Engineer: The target is the minor tail protein from Caudoviricetes, possibly just one domain of it: MDLNGRFPKLLDGDSVYTVKEYSEKMSDALVAELGSIGEPWQKLTLLNGWVDYVGGGGYKTGLWARKVSDNVQISGMIKNGQTGVALAVLPPELRPPYAAMYPAIAAAASAGVVVNDTGNISYLFGPAAPAYLNMTLFIPLV

The starting binder is: SPNYSLDDYPKVTDDQVKELIRDLAPNATDEEIDAMFNQLSPEQKISAKKAVILVMARKAAAQ

Predicted starting complex, target first:
């Protein structure tokens, strides 16, 4: 978060703020910055047998992605799909510049996914066709 | 019936796991593929070898 130039200085242009005016301008600038932290969630189209989890429990079902500052946030709970092939593809603006492996939980076991620079998200290891695959990832876009 | 069993994971080589990782990350360098492989615990390597068998079985069924 770059706060330089977004927060008012005590002197702004040709005027000197009162303490109340400065406090209000600082509060407004902070609220605006916090409100721009994350873009709206986009629901990803699931591939290769992956479908939304439908088990209840208050989980975020389906798989969702959004840009947050210089990161992509990926979150959700899906099930039943194929190992070793893409489960979803990130839109171009949400694709990281390098591939990496990330932890997940599948059917109460340790699992892993790969998110690559073409936006493919793939299930690398864990139980086959799991009753659920749950992930919460925060991946740098830089 | 195909001769693919998950109990055959000990026959899967480390290089076959790296080939799977490369399929999932086709623009990764050899060093990056090695790094992803070397981050796997012994138990995660077993699971990844089972993943190789699943992928091979799927490819064989598609022929």
């Amino acid at each position: 978060m770059d706060l330089n130039g977004r927060f008012p200085k005590l002197l702004d242009g040709d005027s000197v703020y009162t303490v109340k005016e400065y406090s209000e301008k600082m509060s407004d600038a902070l609220v605006a910055e916090l409100g721009s932290i994350g873009e709206p969630w986009q629901k990803l189209t699931l591939l290769n047998g992956w479908v939304d989890y439908v088990g209840g429990g208050g989980y975020k079902t389906g798989l969702w992605a959004r840009k947050v500052s210089d990161n992509v946030q990926i979150s959700g709970m899906i099930k039943n799909g194929q190992t070793g092939v893409a489960l979803a593809v990130l839109p171009p603006e949400l694709r990281p510049p390098y591939a990496a492996m990330y932890p997940a939980i599948a059917a109460a076991a340790s699992a892993g996914v790969v998110v690559n620079d073409t936006g493919n998200i793939s299930y690398l290891f864990g139980p086959a066709a799991p009753a659920y695959l749950n992930m919460t990832l925060f991946i740098p876009l830089v | 019936s195909p001769n693919y069993s998950l109990d055959d994971y000990p026959k899967v080589t480390d290089d076959q796991v790296k080939e799977l990782i490369r399929d999932l990350a086709p623009n990764a360098t050899d060093e990056e593929i090695d790094a992803m492989f070397n981050q796997l615990s012994p138990e995660q390597k077993i699971s990844a070898k089972k993943a190789v068998i699943l992928v091979m079985a799927r490819k064989a069924a598609a022929q």

Analyst: Every structure and outcome discussed here is a computational prediction, not a measurement.

Engineer: The first mutant is L24K, in helix 1. The binder's Leu24 lies against Gly84, Val114, Ser122 and Leu124 of the target, and its backbone hydrogen-bonds to Asn116. What does lysine do there?

Analyst: It is strongly disfavored by the calculation, which finds no reliable placement for the binder. The likely cause is a charge entering a largely nonpolar patch with nothing to neutralize it. The starting design remains the running best.

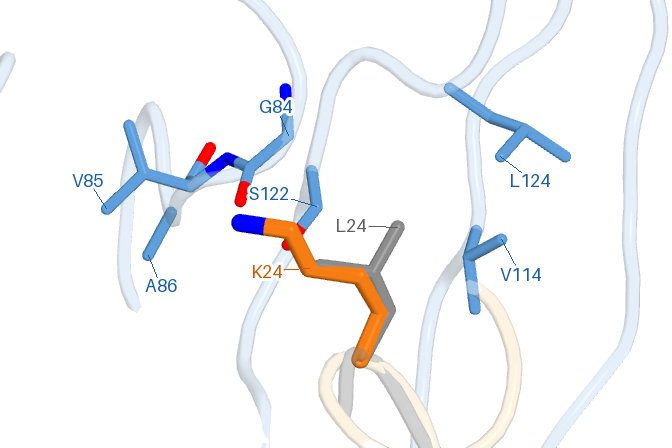
L24K overlaid on the earlier pose, with the old side chain gray, the new one orange, and target residues including Gly84, Val114, Ser122 and Leu124 blue. Dashes in these pictures mark polar contacts in a single prediction; only those that persist from model to model count as bonds in the text.

Engineer: In helix 3, Leu54 touches the target's Thr83 and Ala128. How does L54F fare?

Analyst: It underperforms badly in silico, so the change is dropped. No dependable complex emerges, but I would infer that a rigid aromatic ring is too bulky beside these target loops.

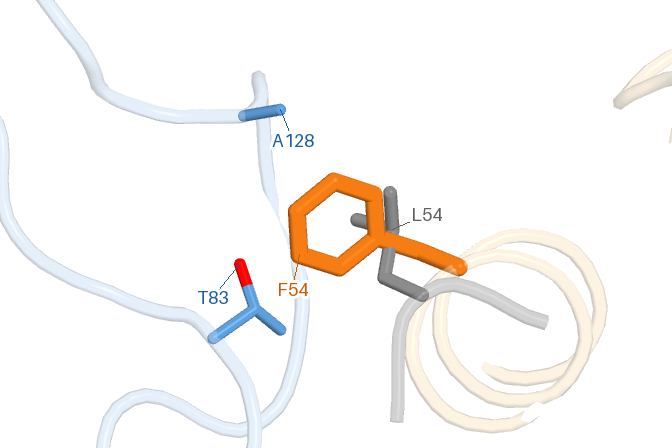
L54F beside target residues Thr83 and Ala128.

Engineer: And L54V, replacing the same leucine next to Thr83 and Ala128?

Analyst: This mutant is predicted to strengthen binding and becomes the running best. Val54 touches only Ala128. The binder's neighboring Val55 switches from the target's Gly84 to Thr83, and its Arg58 loses contact with the target's Val85. A smaller side chain may let the helix settle more comfortably, which would also fit the phenylalanine result.

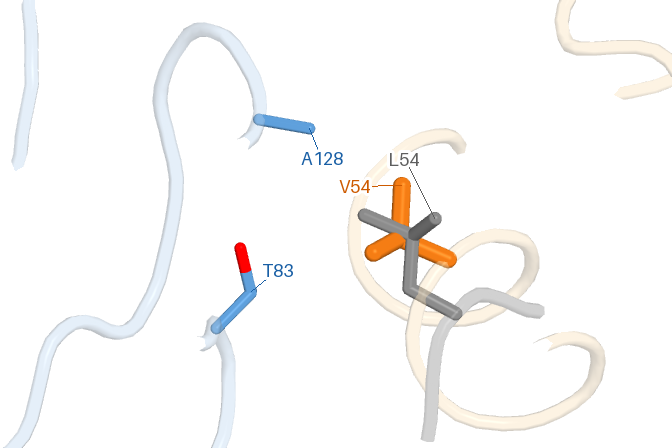
L54V beside target residues Thr83 and Ala128.

Engineer: Ala48, also in helix 3, only grazes the target's Phe125. What happens with A48D?

Analyst: Predicted binding is much weaker, and alanine stays. The binder's position becomes uncertain. Aspartate probably has to shed water beside the aromatic ring without gaining a polar partner, so even a light contact can restrict what fits.

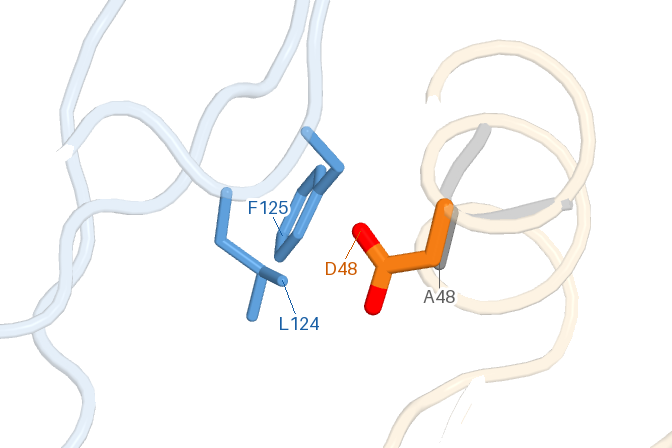
A48D overlaid on the earlier pose, near target residues Leu124 and Phe125.

Engineer: The binder's loop residue Asn27 rests against the target's Asp117 and hydrogen-bonds to it. What about N27S?

Analyst: The calculation favors it, and Ser27 joins Val54 in the running best. Serine keeps the hydrogen bond while giving up the other close contact with Asp117. Its small, hydroxyl-bearing side chain may reach the aspartate with less crowding.

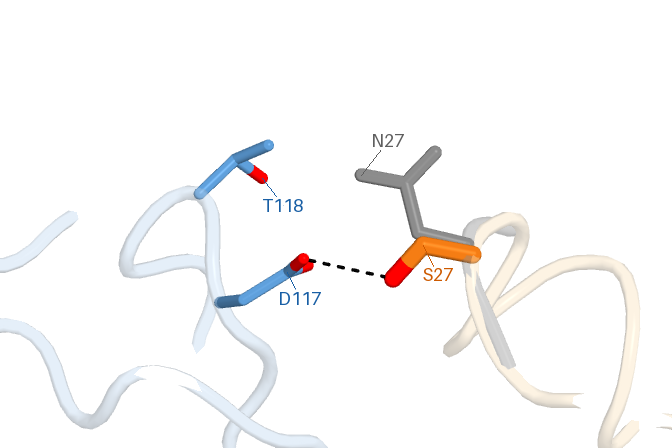
N27S with target residues Asp117 and Thr118.

Engineer: Leu40, in the loop before helix 3, contacts the target's Met101 and Phe125. How does L40K compare?

Analyst: It underperforms the running best by a wide margin in silico and is set aside. There is no trustworthy bound arrangement. Methionine and phenylalanine offer a greasy surface, which presumably suits leucine's shape and nonpolar tip better than a flexible, charged chain.

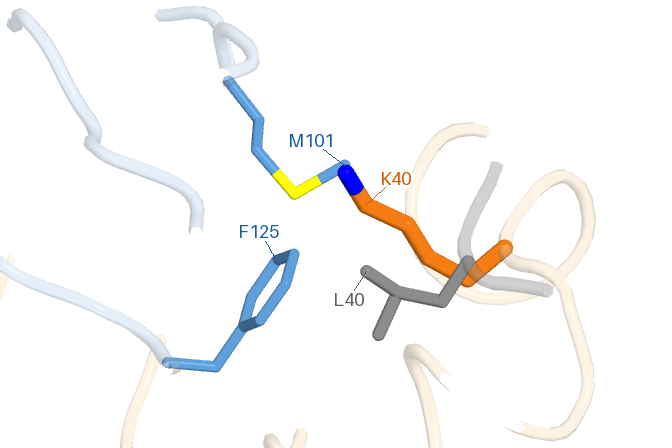
L40K overlaid on the earlier pose, with target residues Met101 and Phe125.

Engineer: Back in helix 1, Leu20 leans on the target's Leu124. What does L20H do?

Analyst: It outperforms the running best in silico, so His20 is carried forward with Ser27 and Val54. Histidine maintains the contact with Leu124 and adds a hydrogen bond to that residue's backbone. The gain plausibly comes from a ring that can both cover nonpolar surface and satisfy a nearby polar group.

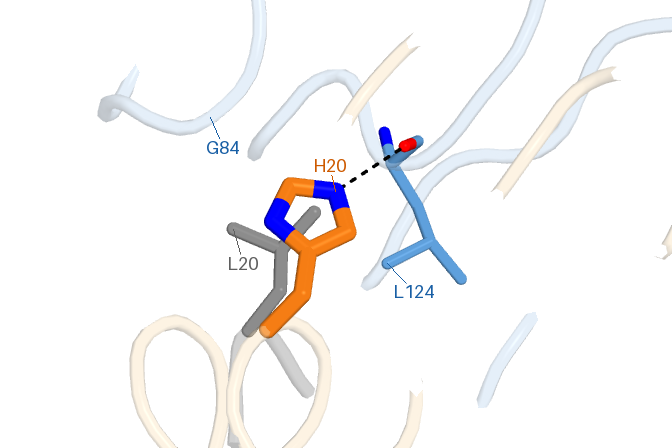
L20H with target residues Gly84 and Leu124.

Engineer: Ala51 in helix 3 sits against the target's Phe125. What is the result for A51N?

Analyst: The calculation heavily disfavors it, and the running best stands. Asn51 touches the target's Thr83 and hydrogen-bonds to it and to the Gly126 backbone. Elsewhere, the binder's Met36 gains the target's Ala99 and Val114, while Val54 trades Ala128 for Thr83. However, His20 loses both its hydrogen bond and its packing with Leu124. The larger residue seems to reseat the binder at a cost the new bonds cannot repay.

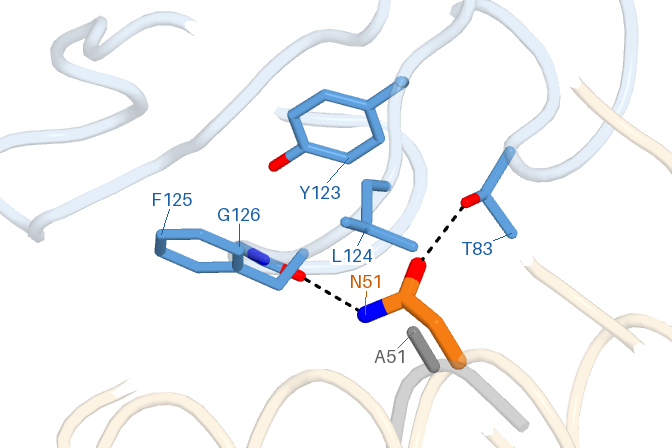
A51N with target residues including Thr83, Phe125 and Gly126.

Engineer: What if that alanine beside Phe125 becomes lysine, A51K?

Analyst: Binding is predicted to weaken greatly, so Ala51 stays. Lysine reaches across the target's Thr83 and Tyr123 through Gly126, hydrogen-bonding to the backbones of Gly126 and Pro127. The binder's Ala25 picks up Asn116 on the target, and Met36 again gains Ala99 and Val114. Yet His20 again lets go of Leu124, and the binder's Gln44 loses its hydrogen bond to the target's Ser110. Both mutants suggest that position 51 must be small to preserve contacts elsewhere.

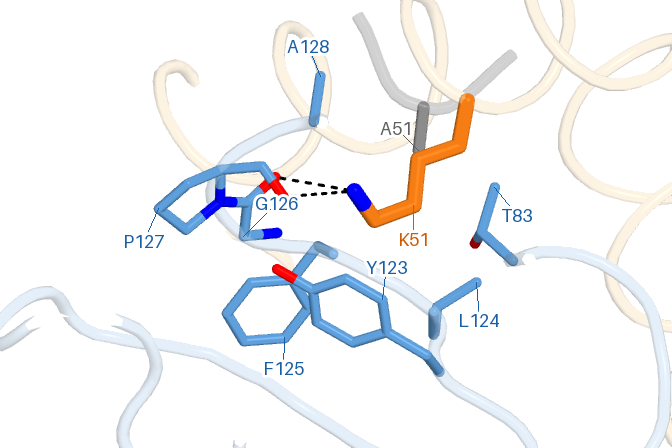
A51K with target residues Thr83 and Tyr123 through Ala128.

Engineer: Returning to Leu40 and its target partners Met101 and Phe125, how does L40I do?

Analyst: It is strongly disfavored by the calculation, and leucine is retained. Isoleucine touches the same residues, so the contacts don't explain the result. Taken with lysine, it suggests that leucine's particular shape matters as well as its greasiness.

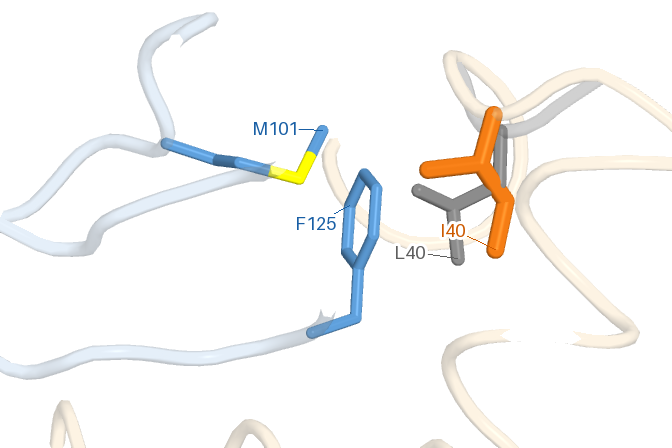
L40I with target residues Met101 and Phe125.

Engineer: Ser47 in helix 3 touches the target's Phe125 and hydrogen-bonds to the Gly126 backbone. What comes of S47I?

Analyst: This mutant underperforms severely in silico and is not kept. The binder shifts to a different placement, where Ile47 merely brushes the target's Leu30, and the binder's Arg58 loses its hydrogen bond and packing with the target's Gln82. Isoleucine cannot make serine's side-chain hydrogen bond, and its bulk probably crowds the original site.

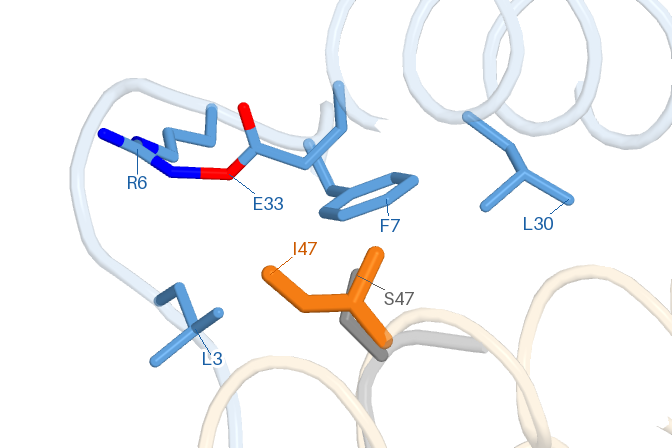
S47I with the old binder overlaid on the new pose, near target residues including Arg6, Phe7 and Leu30.

Engineer: L24Y replaces the leucine lying against the target's Gly84, Val114, Ser122 and Leu124. What is predicted?

Analyst: A large weakening of predicted binding, so Leu24 remains. Tyrosine keeps those contacts and the backbone bond to Asn116, and adds a hydrogen bond to the Gly84 backbone. The contacts alone don't account for the loss. Since lysine also fares poorly, this patch may prefer a compact, wholly nonpolar side chain.

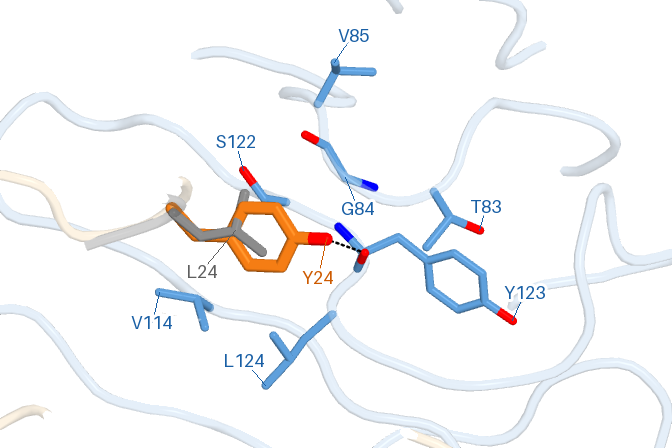
L24Y with target residues including Gly84, Val114, Ser122 and Leu124.

Engineer: In helix 2, Met36 nestles against the target's Ala100 and Met101. How about M36Y?

Analyst: The calculation disfavors it sharply and cannot place the binder with confidence, so methionine stays. Its flexible chain can probably follow this strand's surface in a way that a broad, rigid ring cannot.

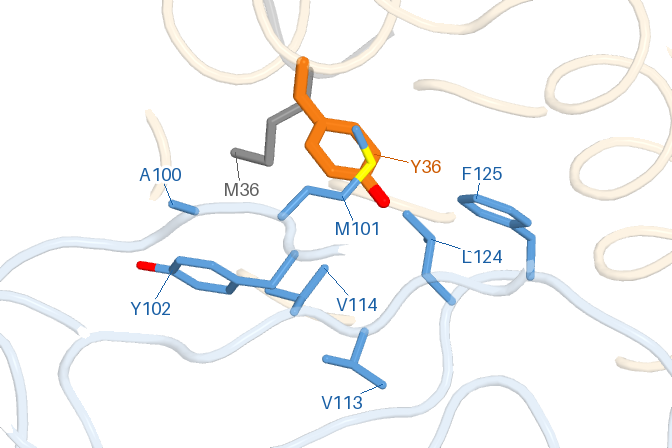
M36Y overlaid on the earlier pose, with target residues including Ala100, Met101 and Val114.

Engineer: Pro26, in the loop after helix 1, has only a glancing contact with the target's Asn116. What does P26E give?

Analyst: In silico it greatly underperforms the running best and is discarded. No convincing complex forms. Proline may hold the loop in shape, and glutamate could also be repelled by the target's nearby Asp117, but this mutant cannot separate those explanations.

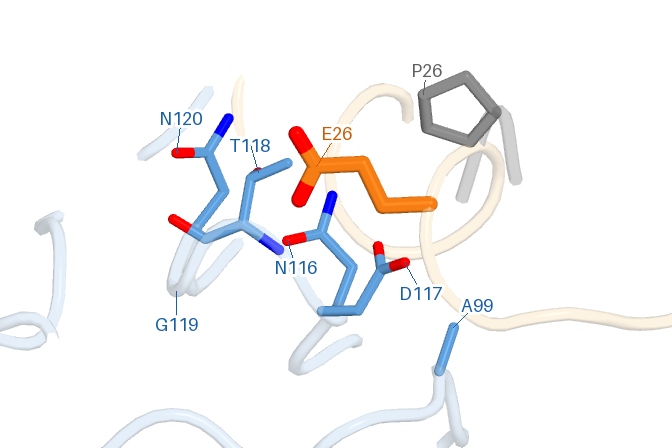
P26E overlaid on the earlier pose, near target residues including Asn116 and Asp117.

Engineer: Next door, Ser27 hydrogen-bonds to the target's Asp117. How does S27T compare?

Analyst: It is expected to weaken binding considerably, and serine is kept. The model gives no reliable docking arrangement. Threonine still has a hydroxyl, so its extra methyl may crowd the site or strain the loop. That would agree with serine also being favored over the larger asparagine.

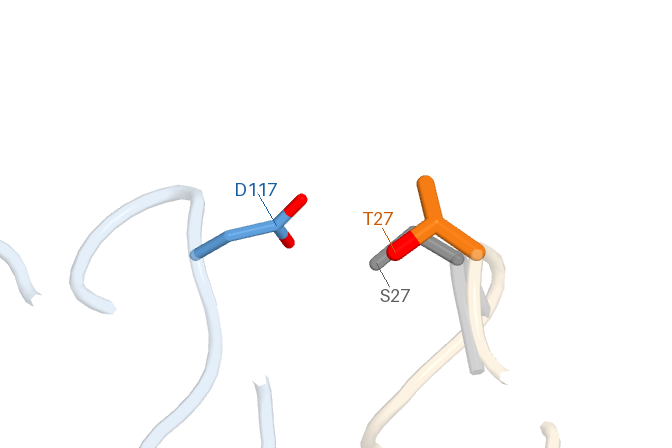
S27T overlaid on the earlier pose, beside target residue Asp117.

Engineer: Val55 in helix 3 now contacts the target's Thr83. What about V55I?

Analyst: Predicted binding is essentially unchanged, and the running best keeps valine. Isoleucine reaches Gly84 as well as Thr83, while the binder's Ala51 loses contact with the target's Phe125. The gain and loss may roughly cancel.

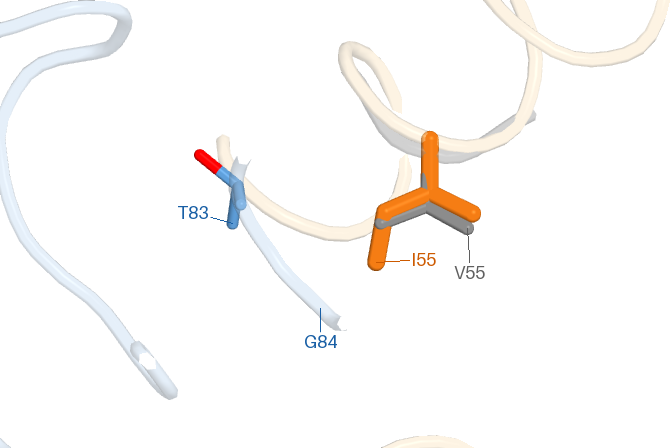
V55I with target residues Thr83 and Gly84.

Engineer: Which design is best overall?

Analyst: The one carrying L54V, N27S and L20H. It far outperforms the starting binder in silico, and its interface is predicted with confidence. Its sequence is: SPNYSLDDYPKVTDDQVKEHIRDLAPSATDEEIDAMFNQLSPEQKISAKKAVIVVMARKAAAQ

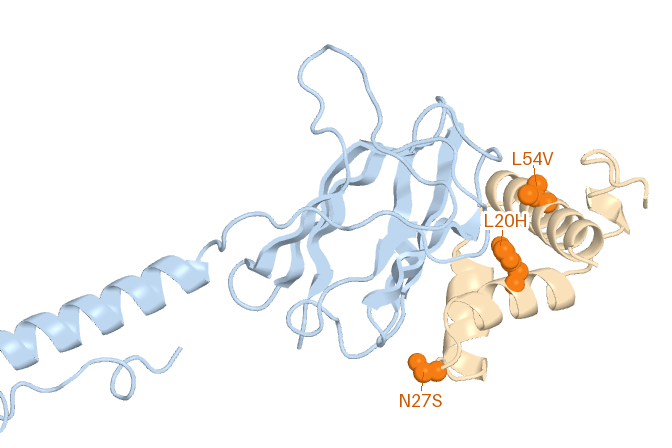
The whole final complex, with the target pale blue, the binder pale orange, and side chains that differ from the start as orange spheres.

Engineer: What does this target want from a binder?

Analyst: The predictions favor well-fitted nonpolar side chains over the target's strands, especially around Met101, Val114, Leu124 and Phe125. The binder supplies Ile21, Leu24, Met36 and Leu40, with a small Ala51 beside Phe125. Against the target's loops, they favor compact valine at binder position 54 and accept valine or isoleucine at 55.

Around that core, the favored design makes hydrogen bonds from binder to target: His20 to the Leu124 backbone, Ser27 to Asp117, and Ser47 to the Gly126 backbone. Gln44 bonds to Ser110, and Arg58 to Gln82 and the Thr83 backbone, although no mutant tests those binder positions or Ile21.

The calculations argue against lysine at 24 or 40, aspartate at 48, glutamate in place of Pro26, aromatic rings at 24, 36 or 54, and added bulk at 27, 47 or 51. Even changes as conservative as L40I and S27T can be costly. They favor a new hydrogen bond, it seems, only when its side chain fits the space and leaves the surrounding interface intact.